# Reading a minibinder interface, mutation by mutation

Target, a bacterial stress-response A/B barrel domain-containing protein: MLDHYVMFKLKAEYKKDLGEIVKQLKQLQKDVPAIKYSEVLVDQLHGPNSFDVMFHIRVANKETFKKDYMLHPKHIPVQKYIEARVCGIADIDVES

Starting design, a 91-residue minibinder: GNVKLSKNMSPGERREAIKDVGMQAAAAGMYLYFDLVDKQGMSEDAAMEIAKVEGVREAKNILKDFPDEEFMRLAKPEMTSDMRRLARSSF

A model of the two together, with the target as the first chain:
Amino acid sequence: MLDHYVMFKLKAEYKKDLGEIVKQLKQLQKDVPAIKYSEVLVDQLHGPNSFDVMFHIRVANKETFKKDYMLHPKHIPVQKYIEARVCGIADIDVES
Amino acid sequence: GNVKLSKNMSPGERREAIKDVGMQAAAAGMYLYFDLVDKQGMSEDAAMEIAKVEGVREAKNILKDFPDEEFMRLAKPEMTSDMRRLARSSF
């Protein structure tokens, strides 16, 4: 299994779009069959080192992540939408 | 591929169809890109150039019954933009 964790920090002018981002991320679980598990977490403390959203997905392996998740026609627009609105992004990928 | 192509598309429908064809072409190119880099060890720059050729081939295949030079001209930058973003994506 591969666990992909990504955190986003929104640009100040796009903080109002947090709810729509969460909605789109939750919809990916329904739209992308390769996703075996997903979780969307919203930051509650808003410290100087805080990001705004964590997205976690679990897929079968690295090839599935690249070909069946990243290139999925329902994922590509979501990635494009979110990428335009962030000023910080970090990720970690863990195979088990 | 769920793009509906018609010469009777409204301007808004045509703009969305151009983006959709660009996106499908990008996905086809990037599918090859990942194999070239990950399985064959090709440099990212070389793999991207080959992937762009494959993406254009897929766009032409999608448009085979609806050839439209202006449509293709507008779809290529959409494809290229999507491919660059996907190559450096963090999610």

The target site has a helical stretch, from Glu63 to Glu83, that mixes charged side chains with nonpolar ones such as Leu71, Ile76 and the loop residue Pro73. Neighbouring strands contribute His4, Val6, Phe8, Ile89 and Asp91. Every structure and outcome here is computed, and no affinity has been measured.

Mutations are always in the binder, and each trial is made from and compared with the best design so far.

## Trial 1

Q: What does Phe91Val do at the binder's C-terminus?

A: The prediction is essentially unchanged, and the mutation is not kept. Valine loses the target's His4, Val6 and Ile89 but retains Phe8, Gln79 and Ile82, adds Glu83, and makes backbone hydrogen bonds to Tyr69 and His75. These gains may offset the missing ring.

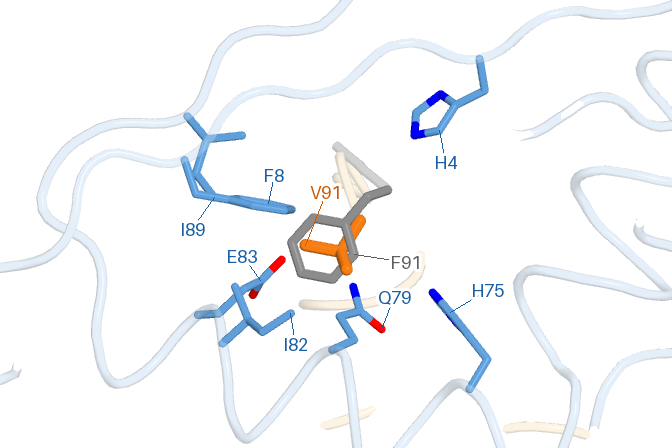
Phe91Val near target His4, Phe8, Gln79 and Ile82, with the old side chain gray, the new one orange and target residues blue. Dashes in these pictures mark polar contacts in a single prediction; only those that persist from model to model count as bonds in the text.

## Trial 2

Q: How does Phe34Trp + Asp38Tyr fare in helix 1?

A: It comes out far behind in the prediction. Tryptophan keeps the target's Lys66 and Leu71 and adds Met70, but tyrosine only rests against Lys66, where aspartate formed a salt bridge. Contacts with target Ile76, Pro77 and Gln79 also drop away. Lost charge pairing or added bulk could be responsible.

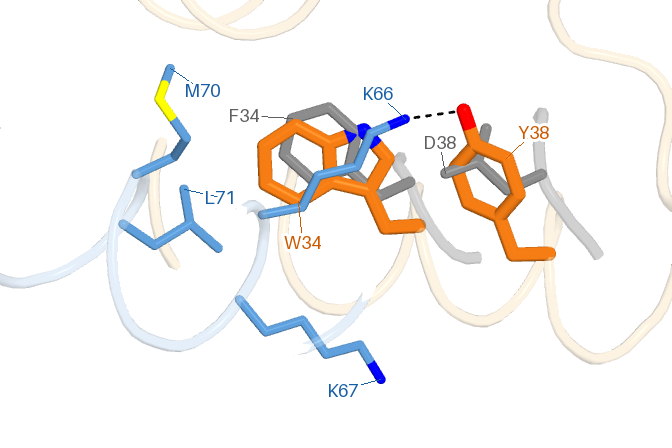
Phe34Trp + Asp38Tyr beside target Lys66, Lys67, Met70 and Leu71.

## Trial 3

Q: What follows from Ser90Gln + Phe91Val in the tail?

A: The modelled interaction holds level, and the starting design stays. Glutamine keeps the backbone hydrogen bond to target His4 but trades Ile89 and Asp91 for Phe65. Valine sits much as before, suggesting an adaptable tail.

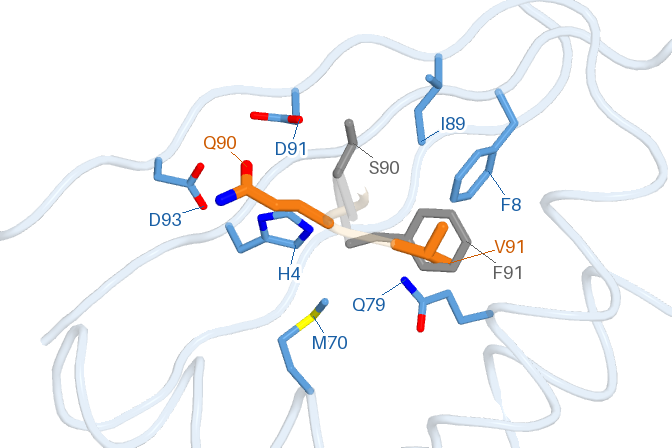
Ser90Gln + Phe91Val near target His4, Phe8, Ile89 and Asp91.

## Trial 4

Q: What is the effect of Met23Leu + Asp35Lys in helix 1?

A: The predicted effect is negative. Leucine preserves methionine's contacts with target Pro73, Ile76 and Pro77, whereas lysine gives up aspartate's salt bridge to Lys67. Bridges to target Glu63 and Lys80 vanish too. Charge reversal is the likelier cause, though it is not isolated.

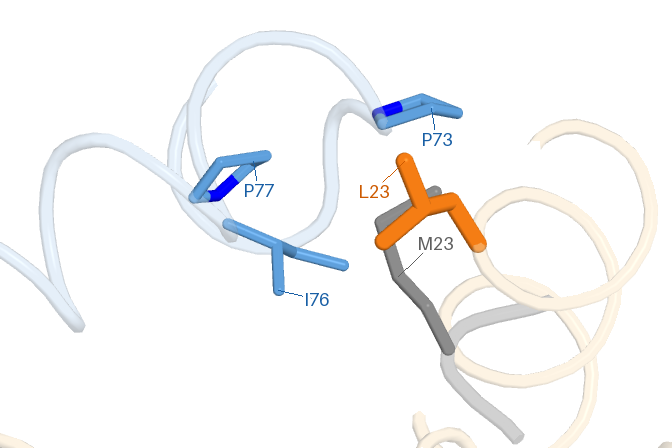
Met23Leu beside target Pro73, Ile76 and Pro77.

## Trial 5

Q: How does the design respond to Ala27Met in helix 1?

A: The modelled interaction gets weaker. Alanine only grazed target Leu71 and Ile76, while methionine lies against Pro73 and Ile76. However, binder Met23 loses target Pro77, and binder Arg88 loses its bridge to Glu83, so the longer side chain may disturb the fit.

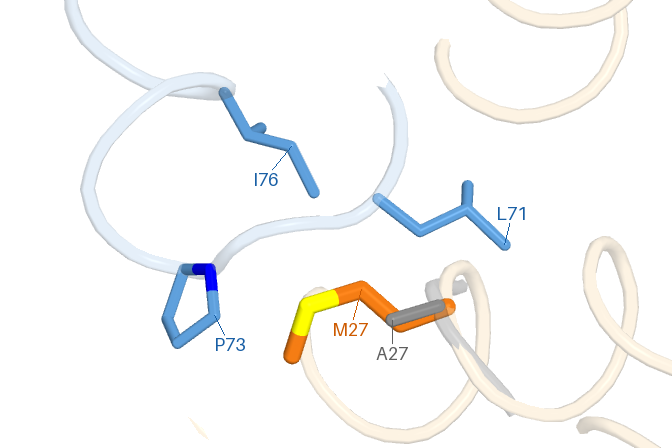
Ala27Met among target Leu71, Pro73 and Ile76.

## Trial 6

Q: What about Gly1Met + Lys60Arg, at the N-terminus and in helix 2?

A: This pair comes out ahead in the prediction and becomes the best design so far. Neither position touches the target steadily, before or after. In the tail, Phe91 gains target Glu83 and Ser90 loses target Ile89, but these shifts do not clearly explain the result.

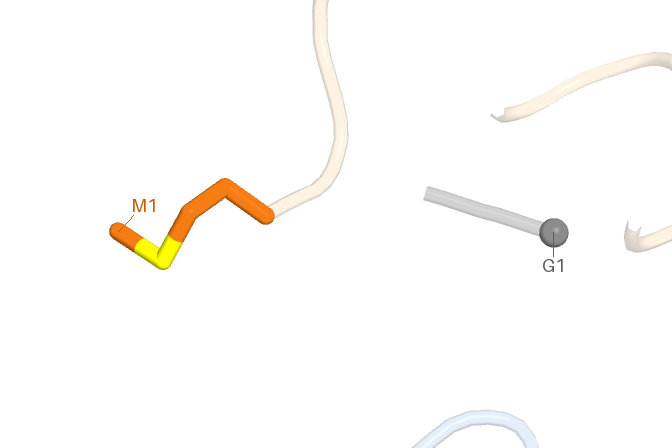
Gly1Met, with the old binder laid onto the new pose and no target residue close enough to draw.

## Trial 7

Q: What happens with Tyr31Ser in helix 1?

A: It makes no real difference to the prediction and is not adopted. Tyrosine lay against target Lys67 and Leu71, which serine hardly reaches. The ring appears dispensable despite its place in the interface.

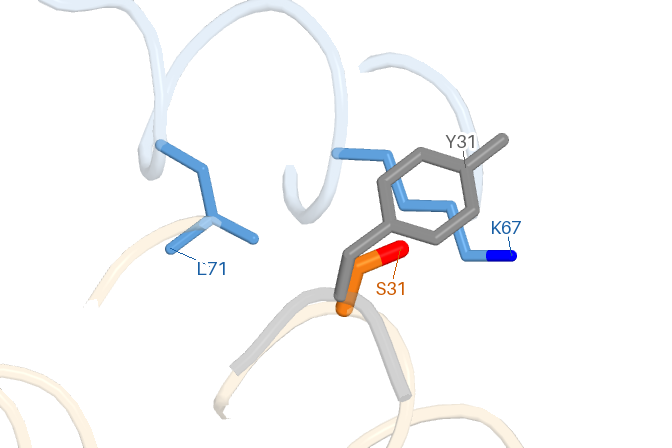
Tyr31Ser facing target Lys67 and Leu71.

## Trial 8

Q: How does Asp65Asn, in a binder loop, turn out?

A: It is expected to hurt considerably. Neither residue has a steady target contact, yet binder Arg85 loses target Gln79 and binder Met23 loses Pro77, while new contacts form around Lys67 and Leu71. An indirect change of pose is possible, but the cause is unclear.

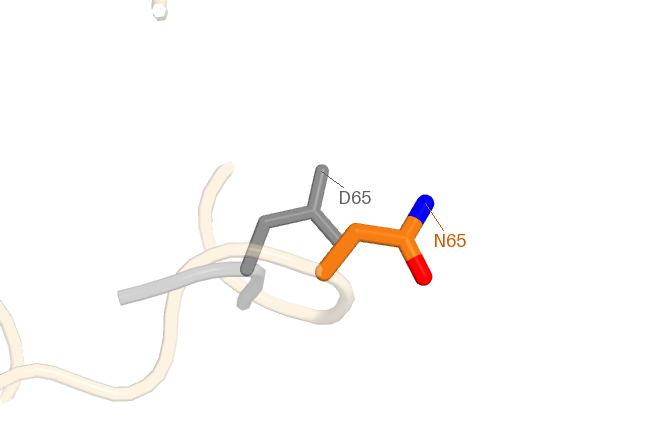
Asp65Asn, with no target residue close enough to draw.

## Trial 9

Q: What comes of Phe34Met + Asp82Gly, in helices 1 and 3?

A: This design is expected to be a much weaker binder. Methionine keeps phenylalanine's target partners, Lys66 and Leu71, while glycine drops a marginal contact with Lys80. Binder Met23 also loses target Pro73. Glycine may loosen the helix, or methionine may fill the space less well.

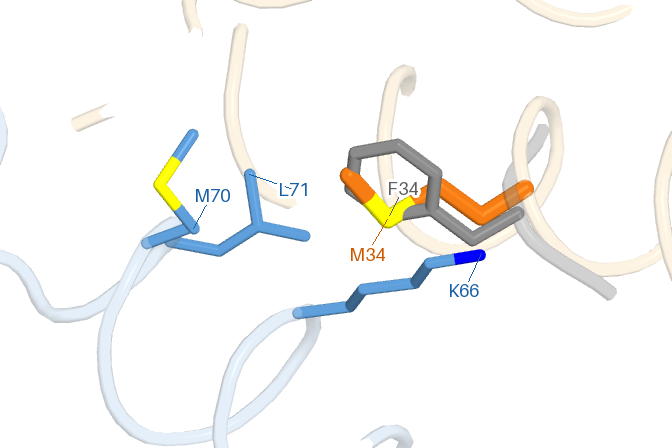
Phe34Met beside target Lys66, Met70 and Leu71.

## Trial 10

Q: Where does Asp82Glu + Arg85Met in helix 3 leave the design?

A: It comes out behind in the prediction. The longer glutamate forms a salt bridge with target Lys80. Methionine still touches Gln79 and Lys80 but lacks arginine's hydrogen bond to Gln79 and bridge to Glu83, losses that plausibly outweigh the gain.

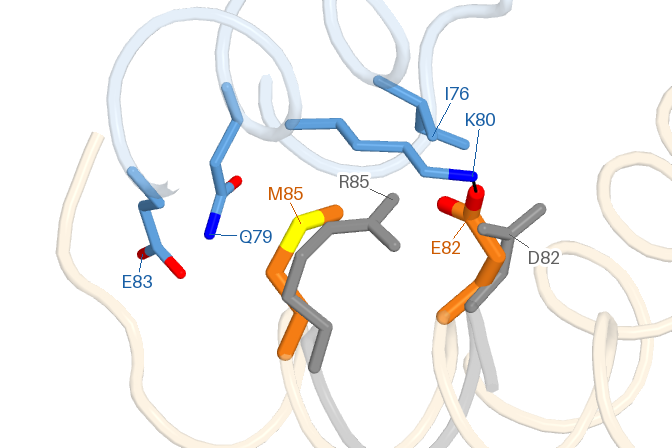
Asp82Glu + Arg85Met near target Gln79, Lys80 and Glu83.

## Trial 11

Q: How does Tyr31Ser + Lys52Leu, in helices 1 and 2, compare?

A: The modelled interaction gets stronger, and both mutations are carried forward. Serine again all but leaves target Lys67 and Leu71, and binder Arg85 loses its bridge to Glu83. Since Tyr31Ser alone was neutral, Lys52Leu probably matters, alone or in combination. Position 52 has no steady target contact either way, so contacts offer no explanation.

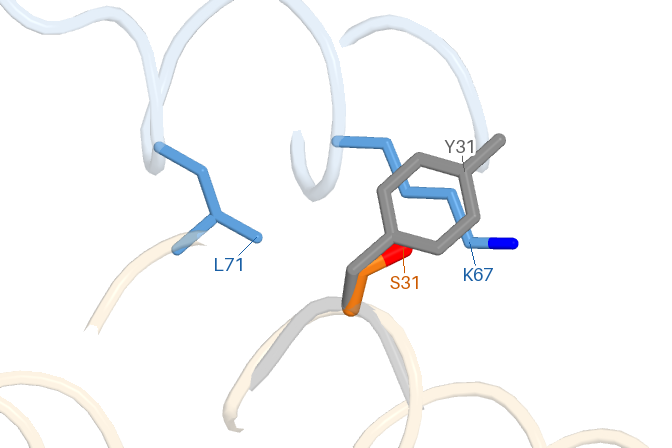
Tyr31Ser next to target Lys67 and Leu71.

## Trial 12

Q: What does Arg85Glu do in helix 3?

A: The predicted effect is strongly negative. Arginine hydrogen-bonded to target Gln79 and lay along Lys80 and Glu83. Glutamate loses all of this and places a negative charge near Glu83. Lost contact and repulsion probably both contribute.

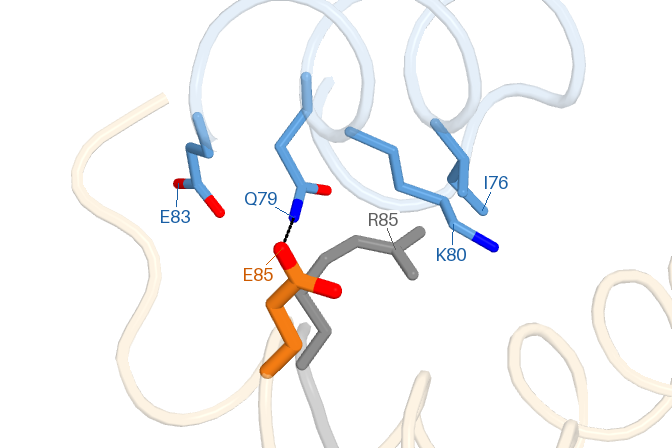
Arg85Glu near target Gln79, Lys80 and Glu83.

## Trial 13

Q: What is the outcome of Gln24Tyr in helix 1?

A: It is expected to help and joins the best design so far. Glutamine had no steady target contact, whereas tyrosine settles against target Pro73. Aromatic rings stack well on proline, which may account for the gain.

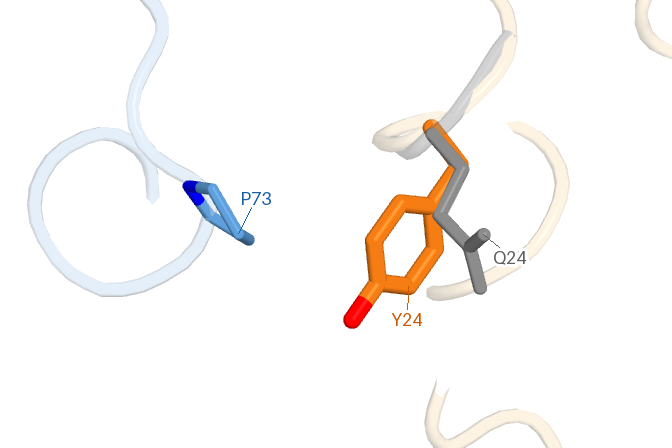
Gln24Tyr beside target Pro73.

## Trial 14

Q: How does Met23Gln fare in helix 1?

A: The design is expected to be a weaker binder. Methionine covered target Pro73, Ile76 and Pro77. Glutamine retains Ile76 and hydrogen-bonds to the Pro73 backbone but loses Pro77. This patch seems to prefer nonpolar cover to a hydrogen bond.

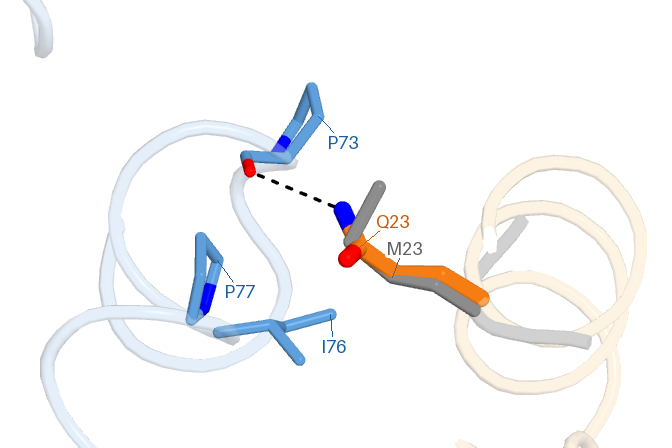
Met23Gln against target Pro73, Ile76 and Pro77.

## Trial 15

Q: What results from Asp38Tyr + Arg88Glu, in helices 1 and 3?

A: The modelled interaction gets much weaker. Tyrosine touches target Lys66 without aspartate's salt bridge, and glutamate forfeits arginine's bridge to Glu83. Breaking charge pairs at both ends of the helical site is a likely cause, though their shares are unknown.

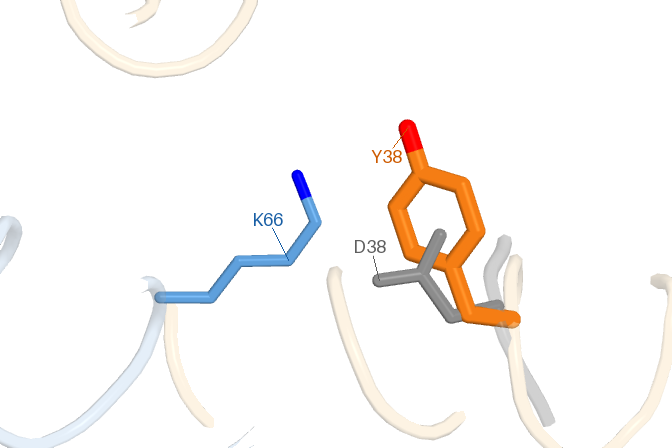
Asp38Tyr beside target Lys66.

## Trial 16

Q: And Asp38Lys on its own?

A: It is expected to hurt. Aspartate lay against target Lys66 and paired with its charge, while lysine makes no steady contact. With both tyrosine-containing trials, this suggests that position 38 needs a negative charge.

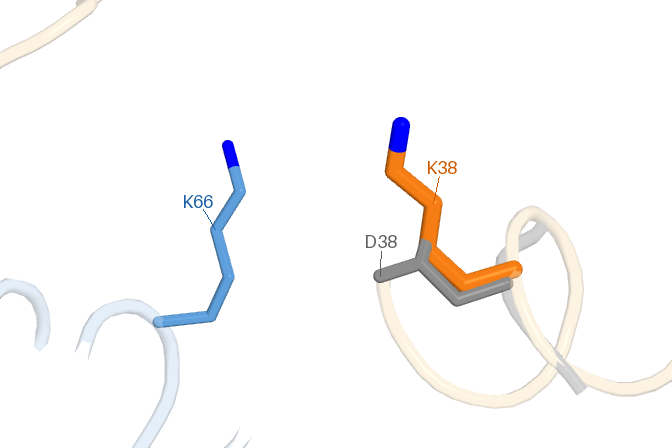
Asp38Lys near target Lys66.

## Trial 17

Q: What does Met30Leu + Lys39Phe do in helix 1?

A: The pair comes out behind in the prediction. Leucine keeps methionine's contact with target Leu71. Phenylalanine removes a like charge near target Lys67 but only brushes Glu63, with which lysine formed a salt bridge. That lost bridge is the more apparent suspect.

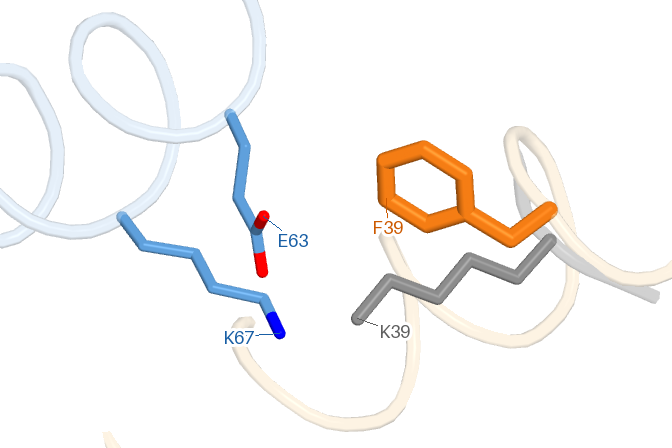
Lys39Phe near target Glu63 and Lys67.

## Trial 18

Q: How does Asp82Glu + Leu86Pro in helix 3 turn out?

A: The predicted effect is heavily negative. Glutamate improves on aspartate's marginal contacts, touching target Ile76 and bridging to Lys80. Proline loses leucine's contact with Ile76, and binder Arg85 no longer lies along Gln79. Proline lacks a backbone NH and may distort the helix.

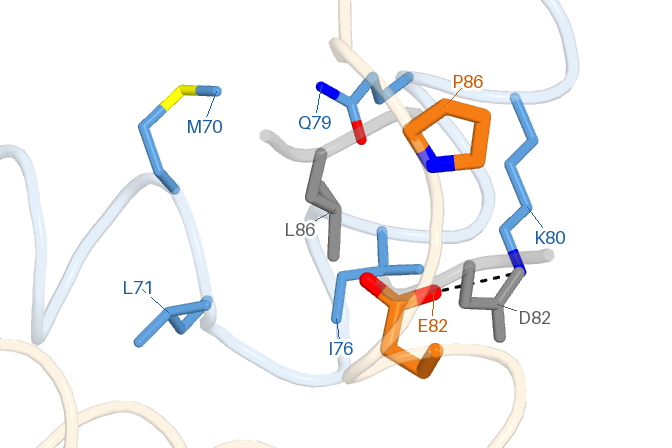
Asp82Glu + Leu86Pro near target Ile76, Gln79 and Lys80.

## The final design

The best design overall comes from trial 13: MNVKLSKNMSPGERREAIKDVGMYAAAAGMSLYFDLVDKQGMSEDAAMEIALVEGVREARNILKDFPDEEFMRLAKPEMTSDMRRLARSSF

It carries Gly1Met + Gln24Tyr + Tyr31Ser + Lys52Leu + Lys60Arg and comes out far ahead of the start in the prediction, with a confidently modelled interface.

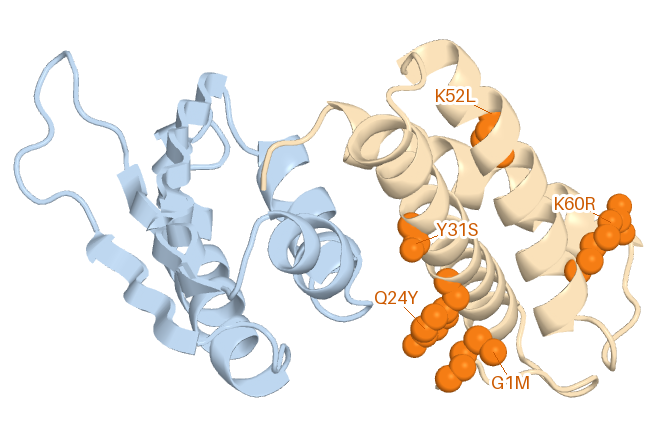
The final complex, with the target pale blue, the binder pale orange and side chains that differ from the start as orange spheres.

## What this target wants from a binder

The predictions favor a nonpolar centre flanked by matched charges. Binder Met23, Tyr24 and Leu86 cover the target's Pro73, Ile76 and Pro77 patch, with nonpolar character preferred at 23 and an aromatic ring at 24. Binder Met30 and Phe34 cover target Leu71.

On one flank, binder Asp35, Asp38 and Lys39 pair with target Lys67, Lys66 and Glu63, respectively. On the other, binder Arg85 hydrogen-bonds to target Gln79 and Arg88 pairs with Glu83. Evidence is most direct for Asp38 and Arg85, which were each mutated alone. The binder's tail reaches the target's strands and tolerates valine at 91, while position 31 needs no ring.

The predictions argue against reversing or removing these charges, putting methionine at 27 and, less certainly, placing glycine or proline in helix 3. They also favor keeping binder Asp65, a reminder that positions away from the interface can matter.